# Nanobody mutations against a bacterial steroid delta-isomerase

The target was a bacterial steroid delta-isomerase, possibly a single domain of it.

Target sequence: MTDGASQGAMKAALQAYVDGINRGDAQAVIALFADDAVIEDPVGTPPKRGREIIDWFHQAVAMGAHLVPIGPPRGSHGNAAALAFIVTTDWEGERTSIHSLDTCLFDGMGKIVELKG

The site combined a helix bearing D55, H58, Q59, A62 and M63, a strand surface bearing V87, T89, W91 and I98, and neighbouring loops, one carrying the acidic E92.

Starting nanobody (VHH): EVQLLESGGGEVQPGGSLRLSCAASGFTFSNAAMHWYRQAPGKQREWVSTITHNGKKVYASSVKGRFTISRDNAKNTLYLQMSSLRAEDTAVYYCAKLISPFGFGEDNRYWGQGTLVTVKP

Co-folded model of the target and the binder:
Amino acid sequence: MTDGASQGAMKAALQAYVDGINRGDAQAVIALFADDAVIEDPVGTPPKRGREIIDWFHQAVAMGAHLVPIGPPRGSHGNAAALAFIVTTDWEGERTSIHSLDTCLFDGMGKIVELKG
Amino acid sequence: EVQLLESGGGEVQPGGSLRLSCAASGFTFSNAAMHWYRQAPGKQREWVSTITHNGKKVYASSVKGRFTISRDNAKNTLYLQMSSLRAEDTAVYYCAKLISPFGFGEDNRYWGQGTLVTVKP
């Protein structure tokens, strides 16, 4: 199949990403990614692949990251979608937060093949 | 000033064990998550394990079941008990503390000098 994922499927995947992080379910988040996916987050840092992605999400969930979406997921006419959100955590006794924007590319199976933040 | 000093590295036979230590100063150790990383020759540093301030432990898939992270807050010391060591565990091991909760990459970490672990062929 040469068609990309639909806008609805891409938006649902981004919502599932947020939901998985927020409930502490690293396996559910990892399952959203293609086996050959690349994460570059933040942009300009060495990309993560394979086992690095798996370990990264287990670490993020263990550290208690929580995502609050800023508006709905945004689609495109192609295979790209994006989501803006606030990342919050309790850092050494203090609640801290940062605004972030993730962009994702999807394969024809609806899996994330590239995430940039 | 944050300082991290690793020790306990050395040579070991396959299947053997080592305990690494990291003496920490310059911050409130009991409030911080602490991390172990390692760097094999010719490779980028990779995450090994994390222990949170309240003792939750997380491991990279390559070491889970063989390595145990622990901390002694009274001594400001982080530990890594390594067992069932394999040739692929040969690396310089570093302890690390994040500088900020949202930064990424090597620039967002305080690093120790590292301690070499060599698993003989």

Numbering is sequential along each chain, with no antibody scheme. All structures and outcomes were computed predictions, and none was measured. Each candidate was built on and compared with the best design so far, called the reference.

## K56A and I99L

Binder K56 in CDR2 rested against target A62, while I99 in CDR3 grazed target W91. The candidate ranked about level with the reference and was not kept. A56 had no steady contact and L99 still grazed W91, suggesting that the lysine contributed little.

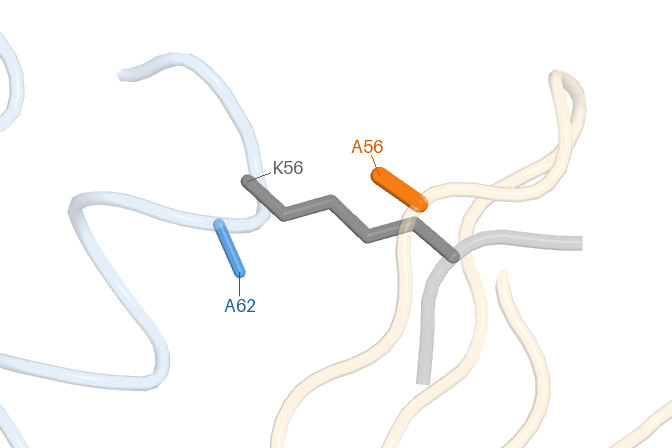
K56A beside target A62, with the old side chain gray, the new one orange and target residues blue. Here and below, any dashes link polar atoms that lie close in one sampled model; a bond that most other predictions lack is treated as absent in the text.

## L98F and P101D

In CDR3, L98 lay against target W91, and P101 against T89 and W91. This pair made a far poorer predicted binder. It could not be placed reliably on the target, so contacts could not apportion the loss.

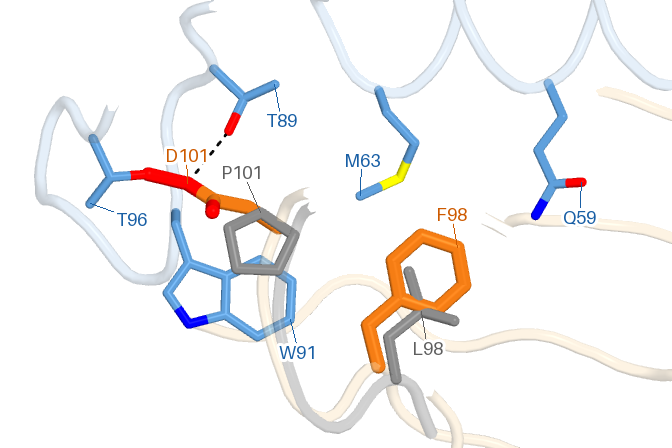
L98F and P101D with target Q59, M63, T89 and W91.

## V58T

V58 in CDR2 contacted H58 and A62 on the target helix. Threonine ranked lower, with no dependable binding geometry. Since it resembles valine in shape, the likely cost was a hydroxyl in a nonpolar contact.

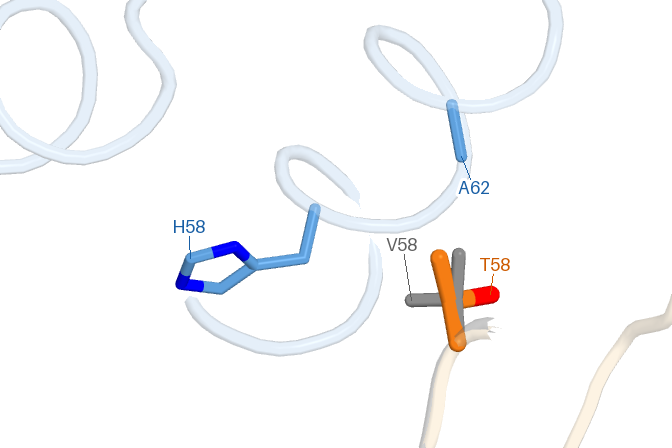
V58T laid onto the earlier pose, beside target H58 and A62.

## V58L and F102Y

V58 met target H58 and A62, while F102 in CDR3 covered strand residues V87, T89, T96, S97 and I98. The candidate came out far behind in the prediction. Its placement was uncertain, and either leucine's bulk or tyrosine's hydroxyl could have been responsible.

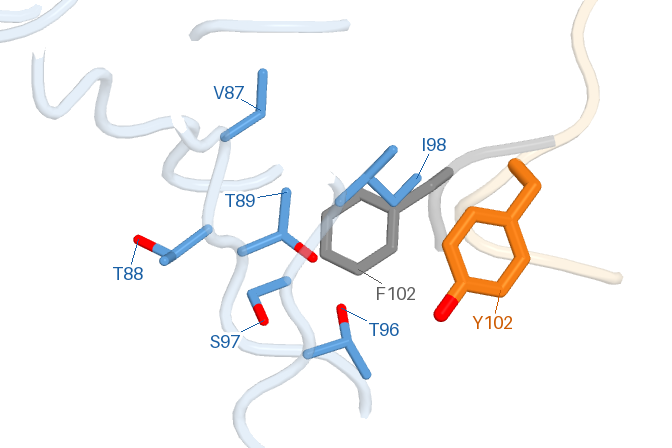
F102Y with target V87, T89, T96 and I98.

## P101D

Binder P101, which sat against target T89 and W91, was now mutated alone. Aspartate was expected to hurt badly. No reliable pose emerged, but burying a charge beside tryptophan and losing proline's rigidity are both plausible costs. This mutation could by itself account for the earlier loss alongside L98F.

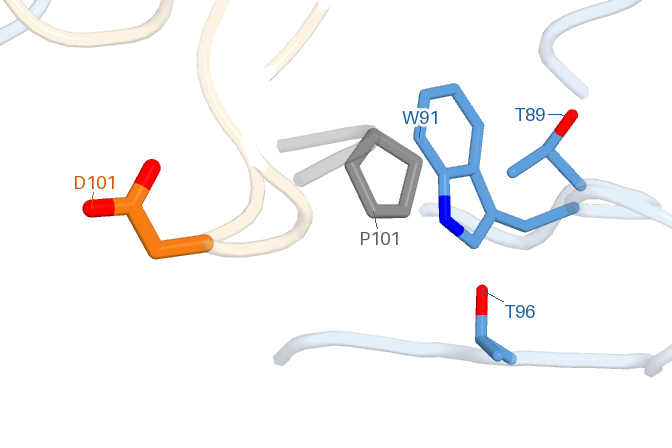
P101D laid onto the earlier pose, near target T89, W91 and T96.

## N31Y and P101M

N31 in CDR1 touched target E92, and P101 touched T89 and W91. Predicted affinity was much lower, and the binding mode was unresolved. A need for proline would fit both replacements at 101, although N31Y may have contributed.

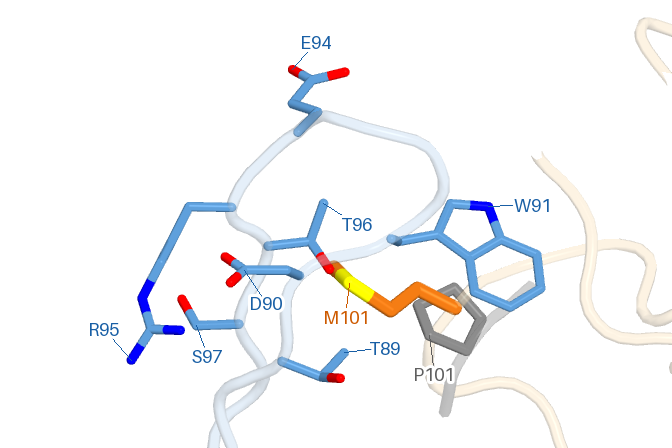
P101M laid onto the earlier pose, near target T89, W91 and T96.

## K97F

K97 in CDR3 formed a salt bridge with target E92. With phenylalanine, the design ranked far lower and had no trustworthy pose. Losing the positive partner for E92 was a likely cause.

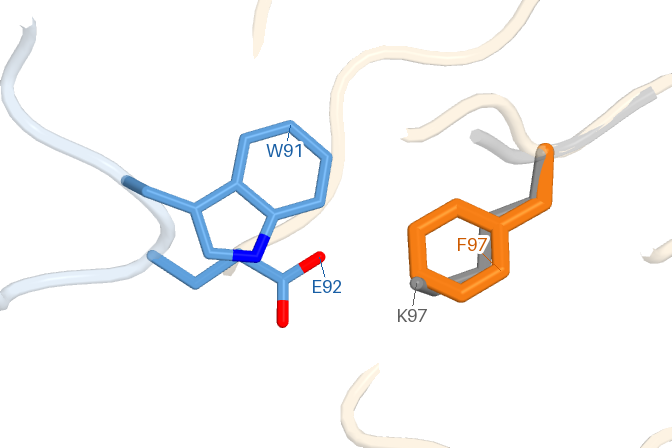
K97F laid onto the earlier pose, beside target W91 and E92.

## N31H and F102W

Binder N31 contacted target E92, and F102 the strand patch around V87 and I98. The prediction hardly moved, so the reference stayed. H31 still met E92, while W102 added target T88 and a hydrogen bond to T96. The patch apparently had room for a larger ring.

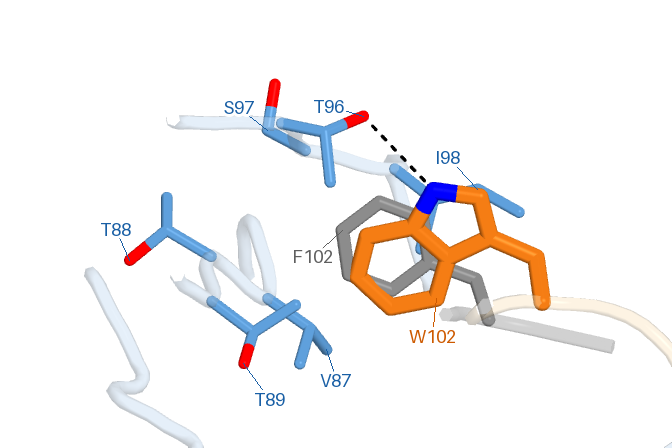
F102W with target V87, T88, T89, T96 and I98.

## H35Y

H35 in CDR1 only brushed target Q59 and M63. Tyrosine left predicted affinity essentially unchanged and was not adopted. It made the same faint contacts, which probably explains the indifference.

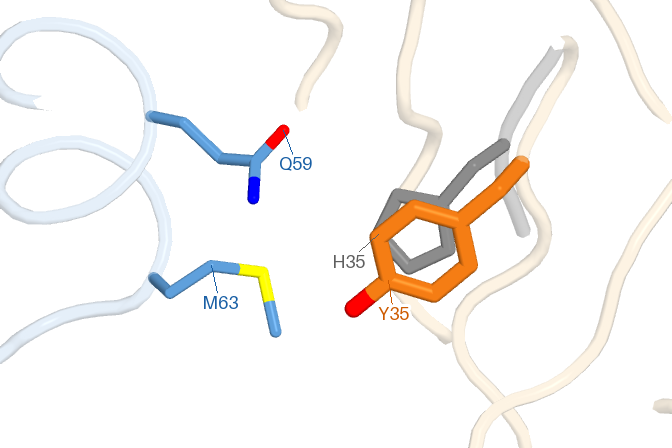
H35Y beside target Q59 and M63.

## G103N

G103 in CDR3 had no consistent contact with the target. The asparagine candidate was a far better predicted binder and became the reference.

N103 settled against target P42 and W56. Binder F104 also gained contacts with Q59 and A60, and framework Q44 hydrogen-bonded to the backbone of target R51. The new side chain probably filled a gap between loop and helix, and replacing flexible glycine may have steadied CDR3.

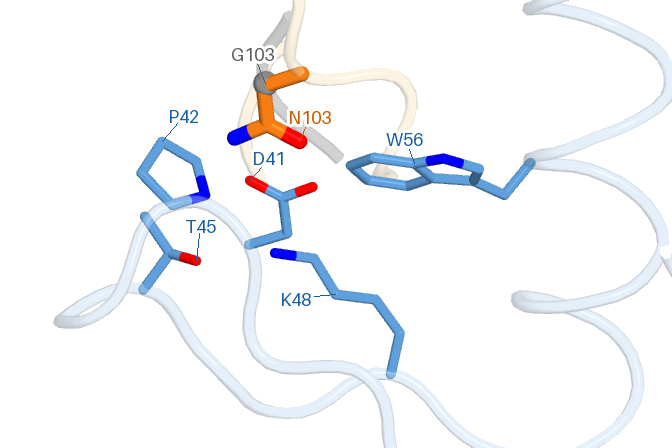
G103N near target P42 and W56, with the old binder laid onto the new pose.

## F102V and D107E

F102 covered the target strands. D107, also in CDR3, touched target P46 and formed a salt bridge with K48, but lay near the like-charged E52. The candidate roughly tied in the prediction and was set aside.

V102 retained only V87 and I98, while E107 kept P46 and K48 without the close approach to E52. Some contacts elsewhere disappeared, including binder N103 against W56. Reduced repulsion may have offset the losses.

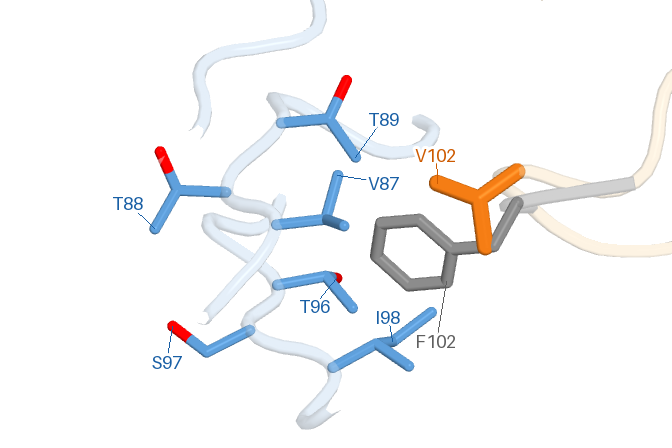
F102V with target V87, T89, T96 and I98.

## N31R and H53S

Binder N31 rested on target E92, whereas H53 in CDR2 had no stable partner. Together the mutations came out ahead in the prediction, and both were carried forward.

R31 kept the E92 contact and added a hydrogen bond to its backbone, S53 skimmed target G93, and binder R109 lost a hydrogen bond to Q59. Arginine's reach and charge plausibly suit this acidic loop, but neither mutation was tested alone.

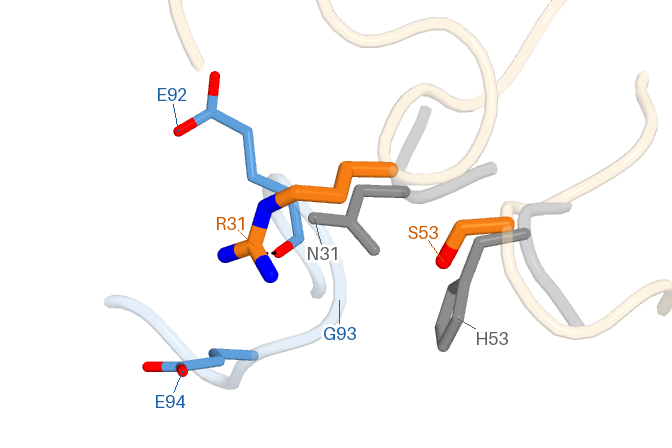
N31R and H53S beside target E92, G93 and E94.

## F102Q and D107E

Binder F102 still spanned the strand patch, and D107 met target P46 and K48 near E52. This combination ranked lower.

Q102 touched only I98. E107 kept its packing and salt bridge, while binder E106 lost its contacts with E52. Because D107E had been tolerated alongside valine on the previous reference, polar glutamine against the hydrophobic V87 and I98 was the likelier problem.

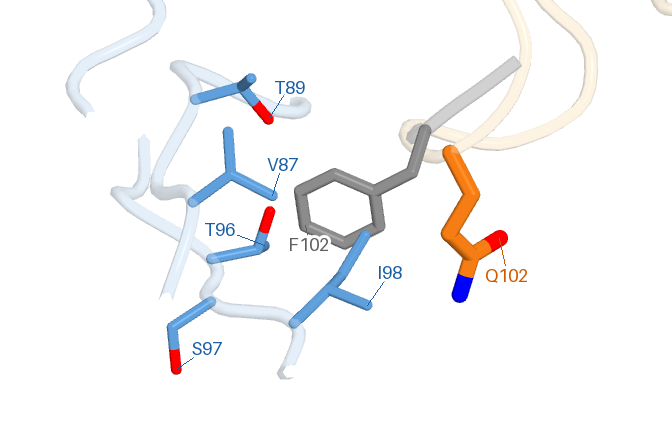
F102Q with target V87, T89, T96 and I98.

## L98R and R109M

In CDR3, L98 leaned on target W91 and R109 lightly touched Q59. Predicted affinity was higher, making this the new reference.

R98 kept W91 and also lay against Q59, hydrogen-bonding to it, while M109 remained peripheral. The salt bridge from binder K97 to E92, absent in the preceding reference, returned. Arginine can offer a nonpolar stem to tryptophan and a polar tip to glutamine, which may explain the gain, though the credit belongs to the pair.

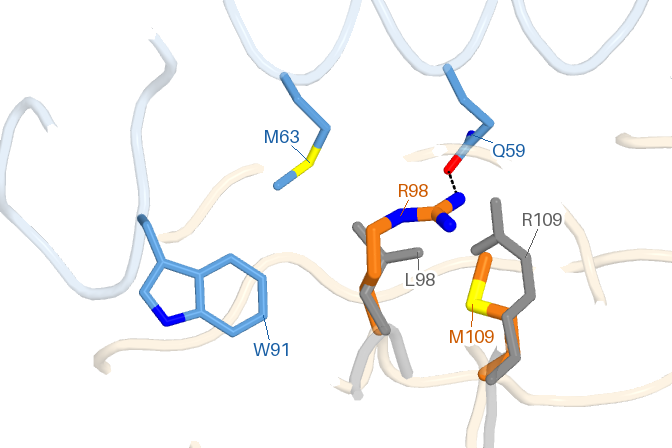
L98R and R109M with target Q59, M63 and W91.

## S100Y and F104Y

In CDR3, S100 grazed target W91, and F104 nestled among W56, Q59, A60 and M63. The ranking was about the same, and neither mutation was retained. Y104 preserved those contacts and hydrogen-bonded to target T89, while Y100 only brushed T45 and W91. The new bond may merely have repaid the cost of removing water from the hydroxyl.

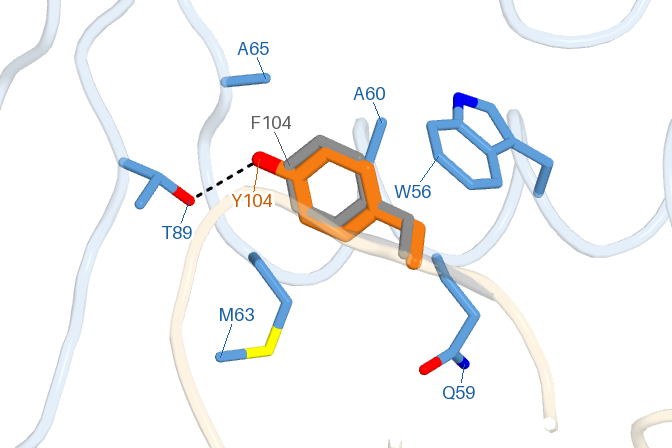
F104Y with target W56, Q59, A60, M63 and T89.

## F104V and G105L

Binder F104 lay against the helix from W56 to M63, and G105 made glancing contact with target K48 and W56. These mutations were expected to hurt severely.

The pose shifted, leaving V104 with only W56 and L105 against T45. Binder H35 and Q44 lost hydrogen bonds to Q59 and R51, respectively. Removing the ring, crowding the glycine position, or both may have unseated the loop.

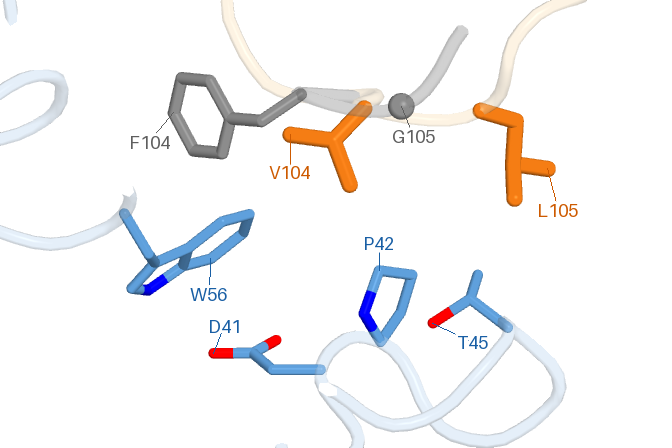
F104V and G105L near target T45 and W56, with the old binder laid onto the new pose.

## N103Y

Binder N103 sat against target P42 and W56. Tyrosine fell far behind in the prediction. It kept P42 but exchanged W56 for T45, and the hydrogen bonds from binder H35 and Q44 were again lost. Since glycine also ranked far below asparagine, this space seems to suit a side chain of modest size.

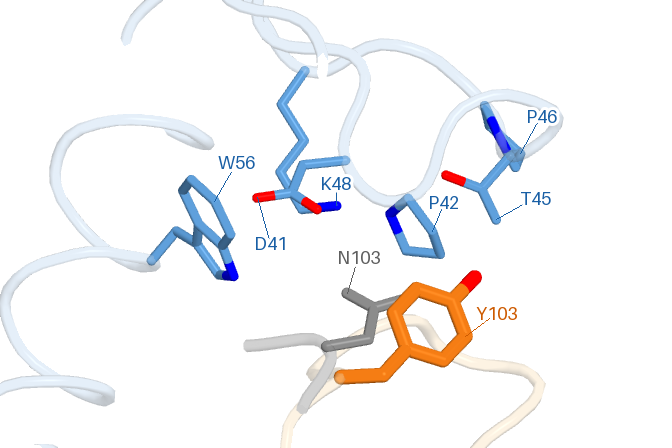
N103Y with target P42, T45, K48 and W56.

## The final design and what the predictions favor

The best design carried N31R, H53S, L98R, G103N and R109M. It ranked far above the start, with a confidently modelled interface.

Final sequence: EVQLLESGGGEVQPGGSLRLSCAASGFTFSRAAMHWYRQAPGKQREWVSTITSNGKKVYASSVKGRFTISRDNAKNTLYLQMSSLRAEDTAVYYCAKRISPFNFGEDNMYWGQGTLVTVKP

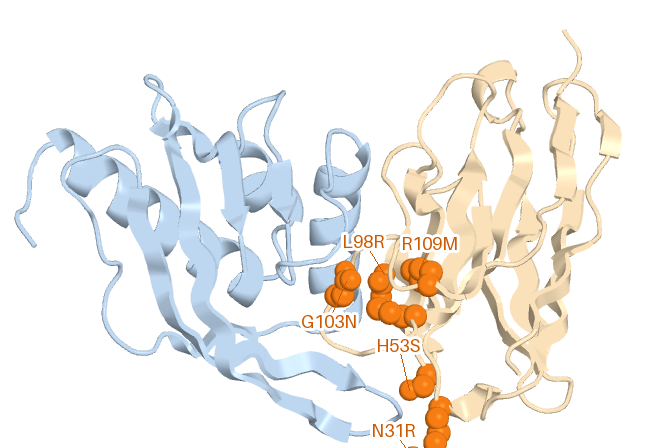
The final complex, with the target pale blue, the binder pale orange and mutated side chains as orange spheres.

The predictions favor a CDR3 that bridges the target's helix and strands. That means a compact residue such as asparagine at binder 103 against P42 and W56, probably an aromatic ring at 104 against the helix, and proline at 101 beside W91. Position 102 appears to need hydrophobic contact with target V87 and I98, with latitude in size.

Around this core, they favor binder K97 and R31 near target E92, R98 spanning Q59 and W91, and an acid at 107 facing K48, although both arginines arrived with partner mutations. Framework Q44, E46 and W47 add contacts along the helix.

They argue against aspartate at 101, phenylalanine at 97, glycine or tyrosine at 103 and, in the starting design, threonine at 58. On the weaker evidence of paired mutations, they also disfavor methionine at 101, glutamine or tyrosine at 102, and shrinking 104 while enlarging 105.